Mutating a nanobody against a DUF3173 family protein

The target is a DUF3173 family protein from Streptococcaceae: MIILVDKNDLMQLTGYSKTQSQNLIRRAKEKLVLEGLDWYKNKAIGRVPILAVEEILGYPIRNDTIEDVEKVG

The starting nanobody, numbered sequentially along its chain, is: EVQLVESGGGLVQPGGSLRLSCAASGRLSYVYLGGWYRQAPGKGRELVAGISLFLGRTGYADSVKGRFTISRDNAKNTLYLQMNSLRPEDTAVYYCAFEAFSPQNGGITFYDYWGQGTLVTVSS

The two are predicted to dock like this:
């Protein structure tokens, strides 16, 4: 199951500021491109897999209902 | 302060091989990404190869696919670039880099660490 998050989702899940959450999205996209997922070069993409964010941070950020959620809104 | 030190550059003939190494002189915490970049005279710096440090996924520029291999040694905090079948157009200063973050005051700040560069010259 793939859960996608945008900056607003990250603000709610992490408590980070808008700017910090935007930077986290940008860094996740850069990581995914470096790993061979060229789709994320597209600047219009505003959502990334939550696992890519967790791989940057080194810890989970998902809420307690993760097994019931197939997308994040 | 953390310093990245590249080694392994030099003069090599076309078709030859070189292995670049990048070692951190201090402790790097919260590092999630490593990469090699190069800059030829009069050109911008370009990504050559990258590796994610948790899953080991790799990516390469089209110009080096099949010839270059990025790898790392987690125990030594060292990044490598194996360069085979070298061509004159591979001549450049090669830089290693790491991306990391620091949690602070309920927030997060991102850092990029760069080496000083090592010259690779491919010429007869």
């Amino acid at each position: 199951m793939i859960i996608l998050v945008d900056k607003n989702d990250l603000m709610q899940l992490t408590g980070y500021s808008k700017t910090q959450s935007q930077n986290l999205i940008r860094r996740a996209k850069e990581k995914l491109v470096l790993e061979g997922l060229d789709w994320y070069k597209n600047k219009a993409i505003g959502r990334v897999p939550i696992l890519a964010v967790e791989e940057i941070l080194g810890y989970p950020i998902r809420n307690d209902t993760i097994e019931d959620v197939e997308k994040v809104g | 302060e953390v310093q990245l030190v590249e080694s392994g550059g030099g003069l090599v003939q076309p078709g030859g091989s070189l292995r670049l190494s990048c070692a951190a002189s201090g402790r790097l915490s919260y590092v999630y990404l490593g990469g090699w970049y190069r800059q030829a005279p009069g050109k911008g710096r370009e990504l050559v190869a990258g590796i994610s440090l948790f899953l080991g996924r790799t990516g390469y520029a089209d110009s080096v696919k099949g010839r270059f291999t990025i790898s790392r040694d987690n125990a030594k905090n060292t990044l490598y670039l194996q360069m085979n079948s070298l061509r004159p157009e591979d001549t450049a200063v090669y830089y290693c880099a790491f991306e990391a973050f620091s949690p602070q005051n309920g927030g997060i700040t991102f850092y990029d660490y760069w080496g000083q560069g090592t010259l690779v010259t491919v010429s007869s």

All structures and binding effects here are computed predictions, so experiments could tell a different story.

Problem: Would I regret ordering a nanobody with Y to H at position 32, F to Y at 54, G to S at 107 and I to T at 108?

Solution: Probably; predicted binding gets worse. These mutations add polar groups across the three binding loops, CDR1, CDR2 and CDR3. Neither this candidate nor the starting nanobody can be placed reliably on the target, so contacts cannot explain the result. The starting sequence remains the working design.

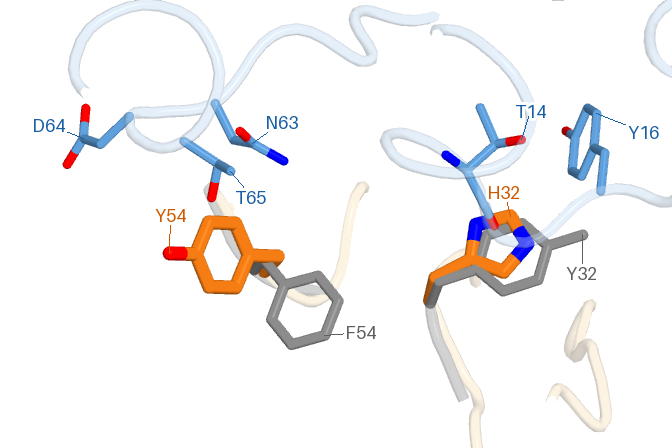
Y to H at 32 and F to Y at 54, with the old binder overlaid on the new pose, old side chains gray, new ones orange, and target T14, Y16 and N63 blue. Here and below, any dashes link polar atoms that lie close in one sampled model; the text goes by what most predictions agree on, which may be fewer bonds.

Problem: Is combining G to E at position 50, S to Y at 52, G to R at 107 and I to S at 108 favourable or unfavourable for binding?

Solution: Unfavourable, by prediction. Two glycines become long, charged residues, while CDR2 gains a ring and CDR3 loses a hydrophobic side chain. Charges are costly to bury without partners, but the pose is too uncertain to say whether that happens here.

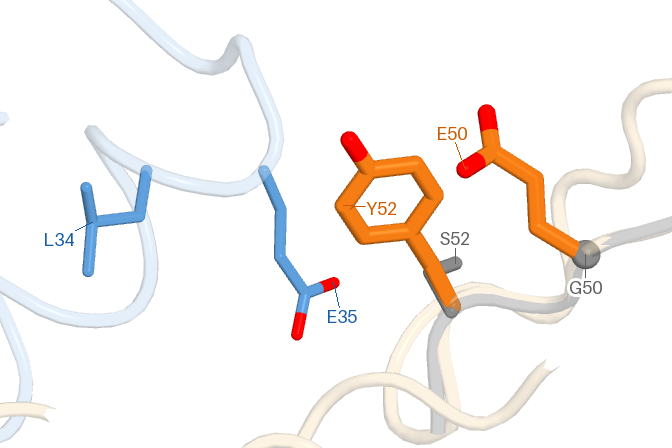
S to Y at 52 and G to E at 50, with target L34 and E35 and the old binder overlaid on the new pose.

Problem: Does G to M at position 50 with G to F at 107 strengthen, weaken or preserve binding?

Solution: It weakens binding, by this estimate. The same glycines now receive hydrophobic side chains, and still no dependable binding arrangement emerges. Both this candidate and the previous one add bulk and restrict the backbone, which could be a shared cost.

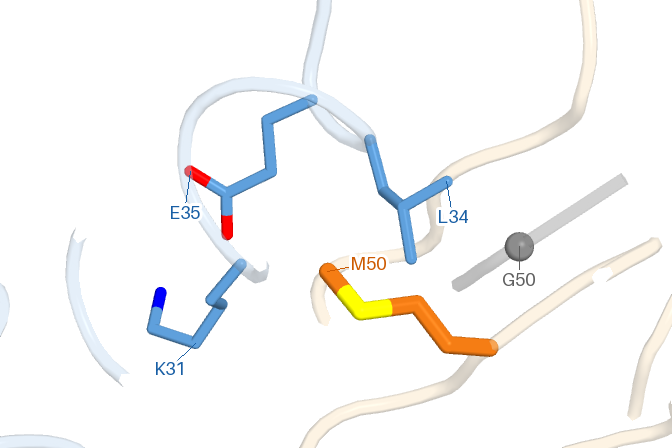
G to M at 50, with target K31, L34 and E35.

Problem: Is the candidate with Y to L at position 32, T to D at 58, G to A at 59 and G to F at 107 worth pursuing?

Solution: No, it is predicted to bind worse. CDR1 loses a ring and its hydroxyl, CDR2 gains a negative charge, and CDR3 again takes on a bulky phenylalanine. Without a trustworthy pose, the loss cannot be traced to any contact.

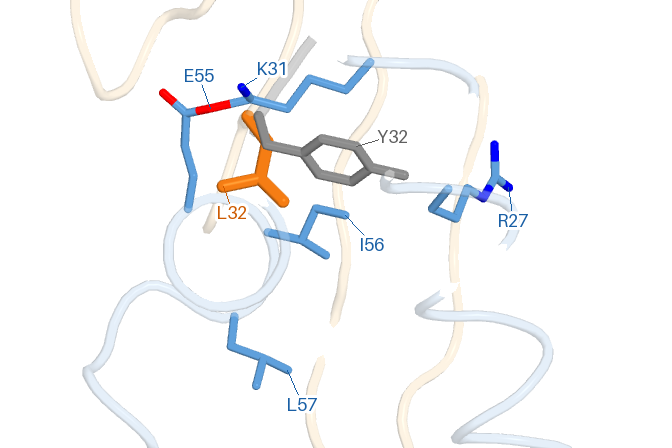
Y to L at 32, with target R27, K31, E55, I56 and L57.

Problem: Does G to N at position 50 with F to L at 101 make a worse binder than the working design?

Solution: Yes, its computed binding is worse. Asparagine adds a polar amide to CDR2, while leucine keeps position 101 in CDR3 hydrophobic but removes its ring. How either meets the target remains unresolved.

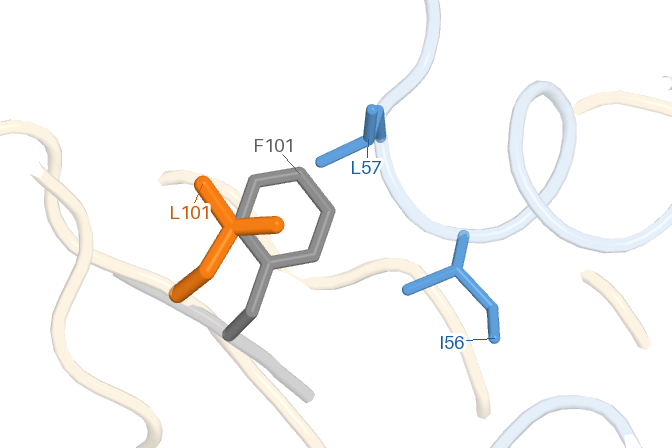
F to L at 101, with target I56 and L57.

Problem: Would I regret ordering Y to T at position 32, I to L at 51, F to W at 54 and F to I at 110?

Solution: Probably; binding is expected to decline. Aromatic surface shrinks in CDR1 and CDR3 and grows in CDR2. This redistribution yields no convincing placement, so the cause stays open.

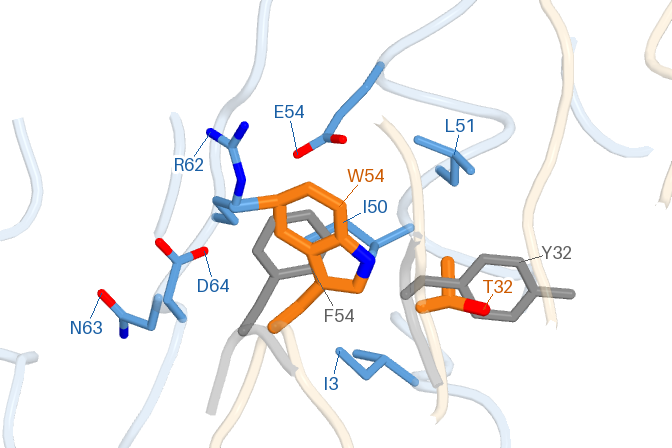
F to W at 54 and Y to T at 32, with target I3, I50, L51 and E54 and the old binder overlaid on the new pose.

Problem: Is Y to D at position 32 with S to K at 52 favourable or unfavourable for binding?

Solution: Unfavourable in the model. An acid enters CDR1 and a base enters CDR2. Either could in principle form a salt bridge, but there is no reliable structure in which to look for partners.

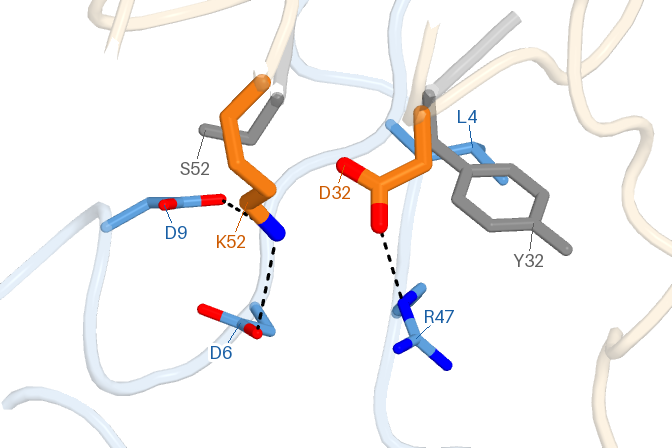
Y to D at 32 and S to K at 52, with target L4, D6, D9 and R47 and the old binder overlaid on the new pose.

Problem: What is the best estimate for binding after I to K at position 51, F to L at 54, L to D at 55 and E to D at 99?

Solution: It is predicted to weaken. CDR2 trades two hydrophobic residues for charges and loses a ring, while the acid in CDR3 gets shorter. Contacts are again too uncertain to help, and the working design is still the starting sequence.

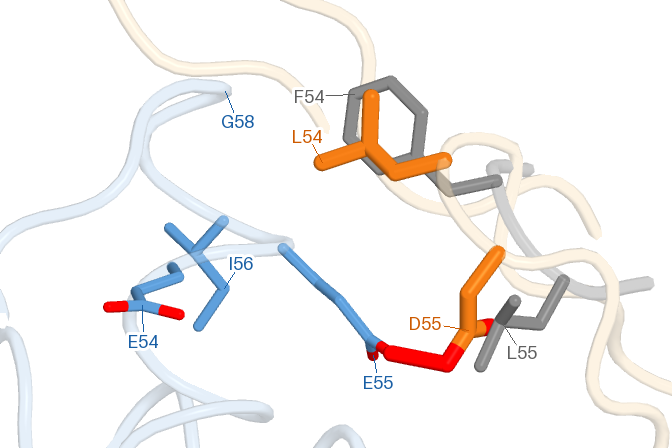
F to L at 54 and L to D at 55, with target E54, E55, I56 and G58.

Problem: Is the candidate with L to P at position 28, S to Y at 29, F to V at 101 and G to D at 107 worth pursuing?

Solution: Yes, it is predicted to bind far better. The nanobody, previously hard to place, now has a defined interface. Its D107 in CDR3 sits against target Y16, S17 and Q20, and hydrogen bonds to both the backbone and the side chain of S17. Aspartate suits such a loop because its short carboxylate can accept hydrogen bonds from a backbone amide and a nearby hydroxyl.

Binder V101 only grazes target I56 and L57, and P28 and Y29 in CDR1 make no consistent contact. D107 is a tempting explanation, but the others could help by shaping the loops, and none is tested alone. All four mutations enter the working design.

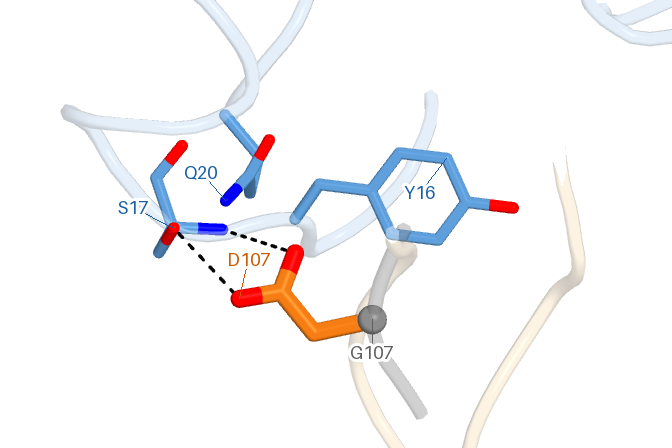
G to D at 107, with target Y16, S17 and Q20.

Problem: Does L to T at position 53 with F to A at 54 make a worse binder than the working design?

Solution: No, its predicted binding is far better. In CDR2, position 53 has no lasting target contact as either leucine or threonine. Position 54 rests against target E55 before and after, so that contact does not need the ring. A small methyl group may fit beside this charged residue more comfortably than a large hydrophobic one.

Elsewhere, binder E99 is no longer close to target E30, which may relieve repulsion between the acids. These possibilities cannot be separated, and both mutations join the working design.

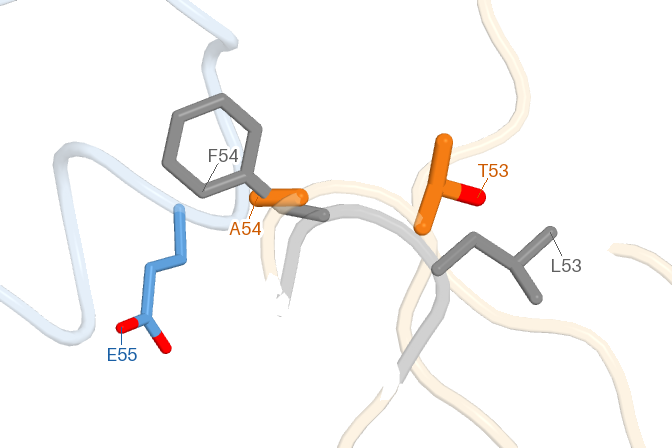
F to A at 54 and L to T at 53, with target E55.

Problem: Would I regret ordering L to I at position 33, S to Y at 52, I to P at 108 and F to M at 110?

Solution: Probably; predicted binding gets far worse, and the pose becomes uncertain. In the working design's CDR3, I108 nestles against target Y16, Q20, L24 and L57, while F110 lies against target N23, L24, R27 and I56. Proline constrains the backbone and methionine lacks a flat ring, so both could disturb this packing.

Binder L33 in CDR1 also meets target L34, and S52 in CDR2 brushes target K31 and E35. Altered branching at 33 or extra bulk at 52 could contribute too. None of these mutations is kept.

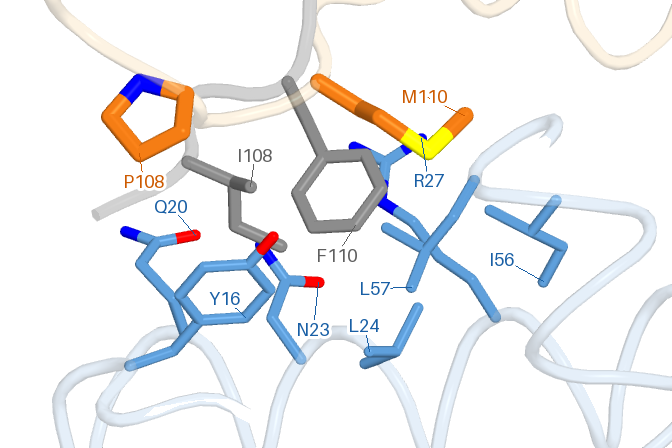
I to P at 108 and F to M at 110, overlaid on the earlier pose, with target Y16, Q20, L24, R27, I56 and L57.

Problem: Is R to K at position 57 with F to L at 110 favourable or unfavourable for binding?

Solution: Strongly unfavourable, by prediction. Binder R57 in CDR2 leans on target E35 and forms a salt bridge with target E55, although it sits near the target's positive K31. Lysine keeps the E35 contact and avoids K31, but loses the salt bridge, perhaps because it lacks arginine's reach and broad charged tip.

In CDR3, L110 still meets target N23 and R27 but loses target L24 and I56, the hydrophobic partners of the phenylalanine ring. Both swaps preserve chemical class and yet shed contacts, so either could explain the drop. The working design stays as it is.

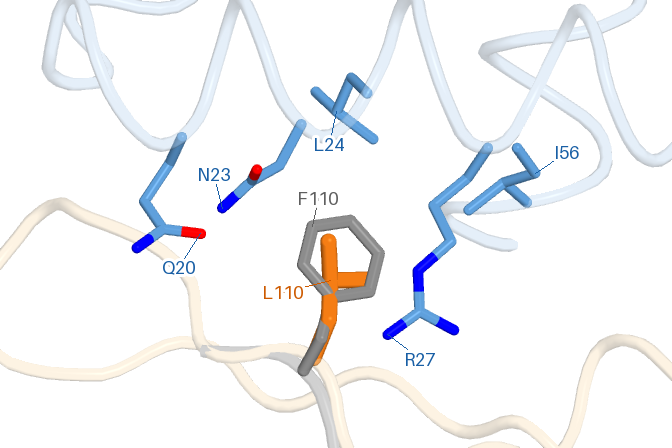
F to L at 110, with target Q20, N23, L24, R27 and I56.

Problem: Do Y to F at position 32, L to W at 33, G to P at 59 and F to T at 110 together strengthen, weaken or preserve binding?

Solution: They weaken it greatly, by this estimate, and leave no reliable pose. Binder Y32 hydrogen bonds to target R27 and rests on target I56; phenylalanine keeps the ring but lacks the hydroxyl. Tryptophan and proline may crowd target L34, which L33 contacts and G59 only skims. Threonine is probably too small to cover the surface under F110. The blame cannot be divided, and the candidate is dropped.

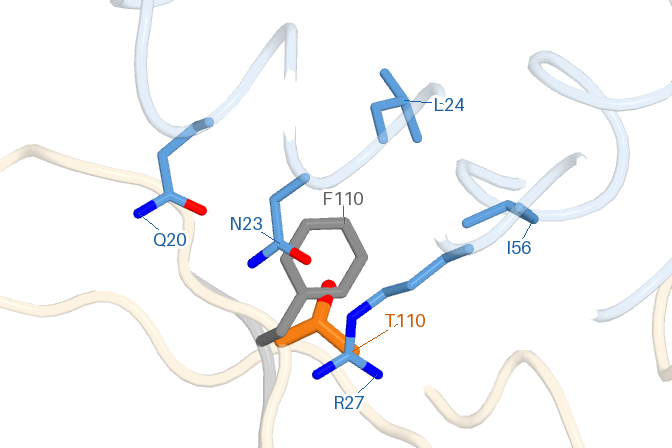
F to T at 110, overlaid on the earlier pose, with target Q20, N23, L24, R27 and I56.

Problem: Is the candidate with Y to F at position 30 and Y to Q at 32 worth pursuing?

Solution: No, it is expected to bind far worse, and its placement becomes unclear. Both mutations lie in CDR1. Binder Y30, which sits against target L57 and G58, loses only its hydroxyl. Glutamine at 32 can still form hydrogen bonds, but has no ring to lay against target I56 while reaching target R27. The result suggests that at least one of these tyrosines matters, and the working design keeps both.

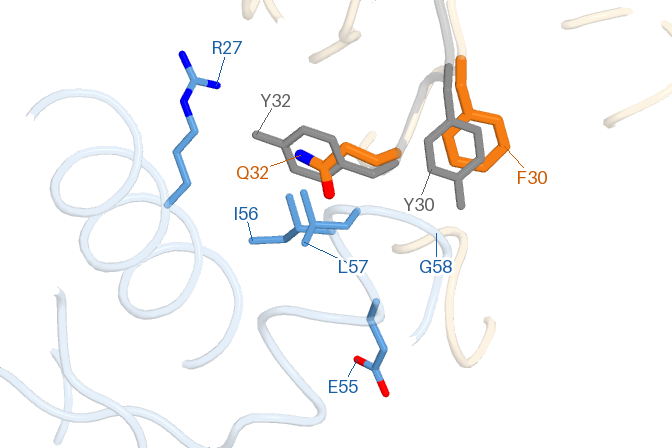
Y to F at 30 and Y to Q at 32, overlaid on the earlier pose, with target R27, I56, L57 and G58.

Problem: Does combining Y to F at position 32, G to T at 50, I to M at 108 and F to P at 110 make a worse binder than the working design?

Solution: Yes, far worse in the model, with no settled pose. Position 32 again loses the hydroxyl that probably engages target R27, and threonine adds bulk where G50 lightly meets target L34. In CDR3, flexible methionine and rigid proline replace the residues that share target L24. That patch may need a particular shape as well as hydrophobic character, though this candidate does not isolate the effect. Nothing carries forward.

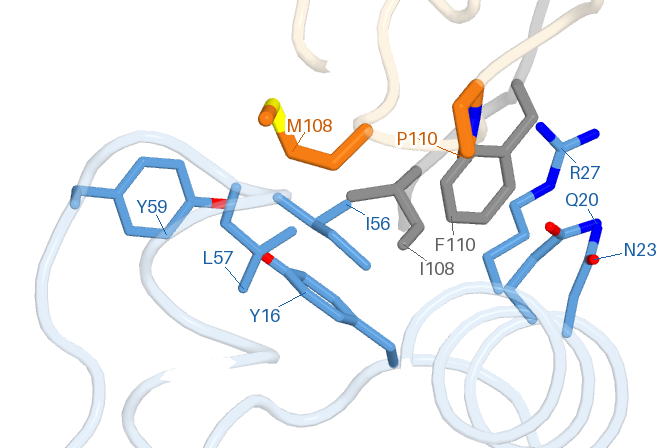
I to M at 108 and F to P at 110, overlaid on the earlier pose, with target Y16, Q20, N23, R27, I56 and L57.

Problem: Would I regret ordering Y to M at position 32, G to L at 50, G to E at 59 and D to E at 107?

Solution: Probably; computed binding is far worse, and the interface is no longer well defined. Methionine is a poor substitute for tyrosine in hydrogen bonding to target R27. Both glycines lie at the edge of target L34, where larger residues might not fit. Glutamate keeps the charge of D107, but its extra carbon could misalign the hydrogen bonds to target S17. Any of these may contribute, and the working design is unchanged.

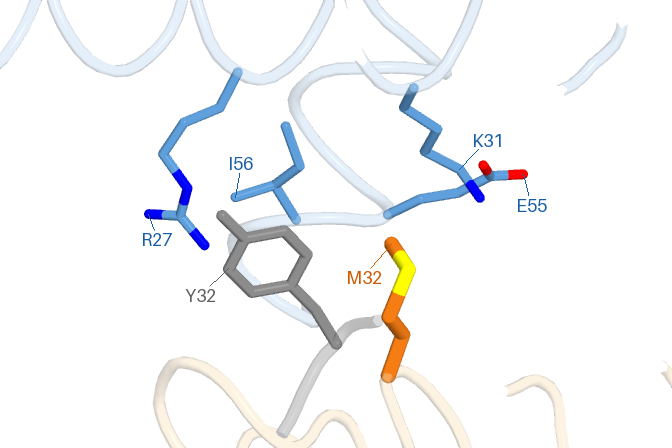
Y to M at 32, with target R27, K31, E55 and I56.

The best design overall carries L to P at position 28, S to Y at 29, L to T at 53, F to A at 54, F to V at 101 and G to D at 107. It has a confidently modelled interface and is predicted to bind far better than the starting nanobody.

Its sequence is: EVQLVESGGGLVQPGGSLRLSCAASGRPYYVYLGGWYRQAPGKGRELVAGISTALGRTGYADSVKGRFTISRDNAKNTLYLQMNSLRPEDTAVYYCAFEAVSPQNGDITFYDYWGQGTLVTVSS

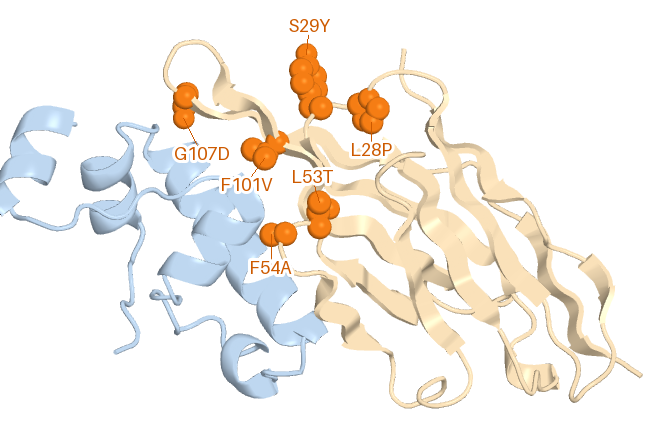
The whole final complex, with the target pale blue, the binder pale orange and side chains that differ from the start as orange spheres.

Against this target, the predictions favour a CDR3 that combines hydrophobic packing with well-placed acids. A short carboxylate at binder position 107 hydrogen bonds to target S17. A branched isoleucine at 108 and an aromatic ring at 110 together cover target Y16, L24, I56 and L57. Binder E99 and D112 both form salt bridges with target R27, although their individual value is untested.

In CDR1, the predictions favour tyrosine at 30, against target L57 and G58, and at 32, where it links target R27 and I56. Binder L33 and framework L47 give target L34 hydrophobic partners. In CDR2, a small A54 and the neighbouring L55 rest against target E55, while arginine at 57 supplies its opposite charge.

The changes to avoid, on these predictions, are replacing Y32 or F110 and probably adding bulk at binder G50 or G59. Even mild swaps deserve care, since lysine at 57 and leucine at 110 each lose modelled contacts. Every candidate changes several residues at once, so these preferences are inferences from combinations.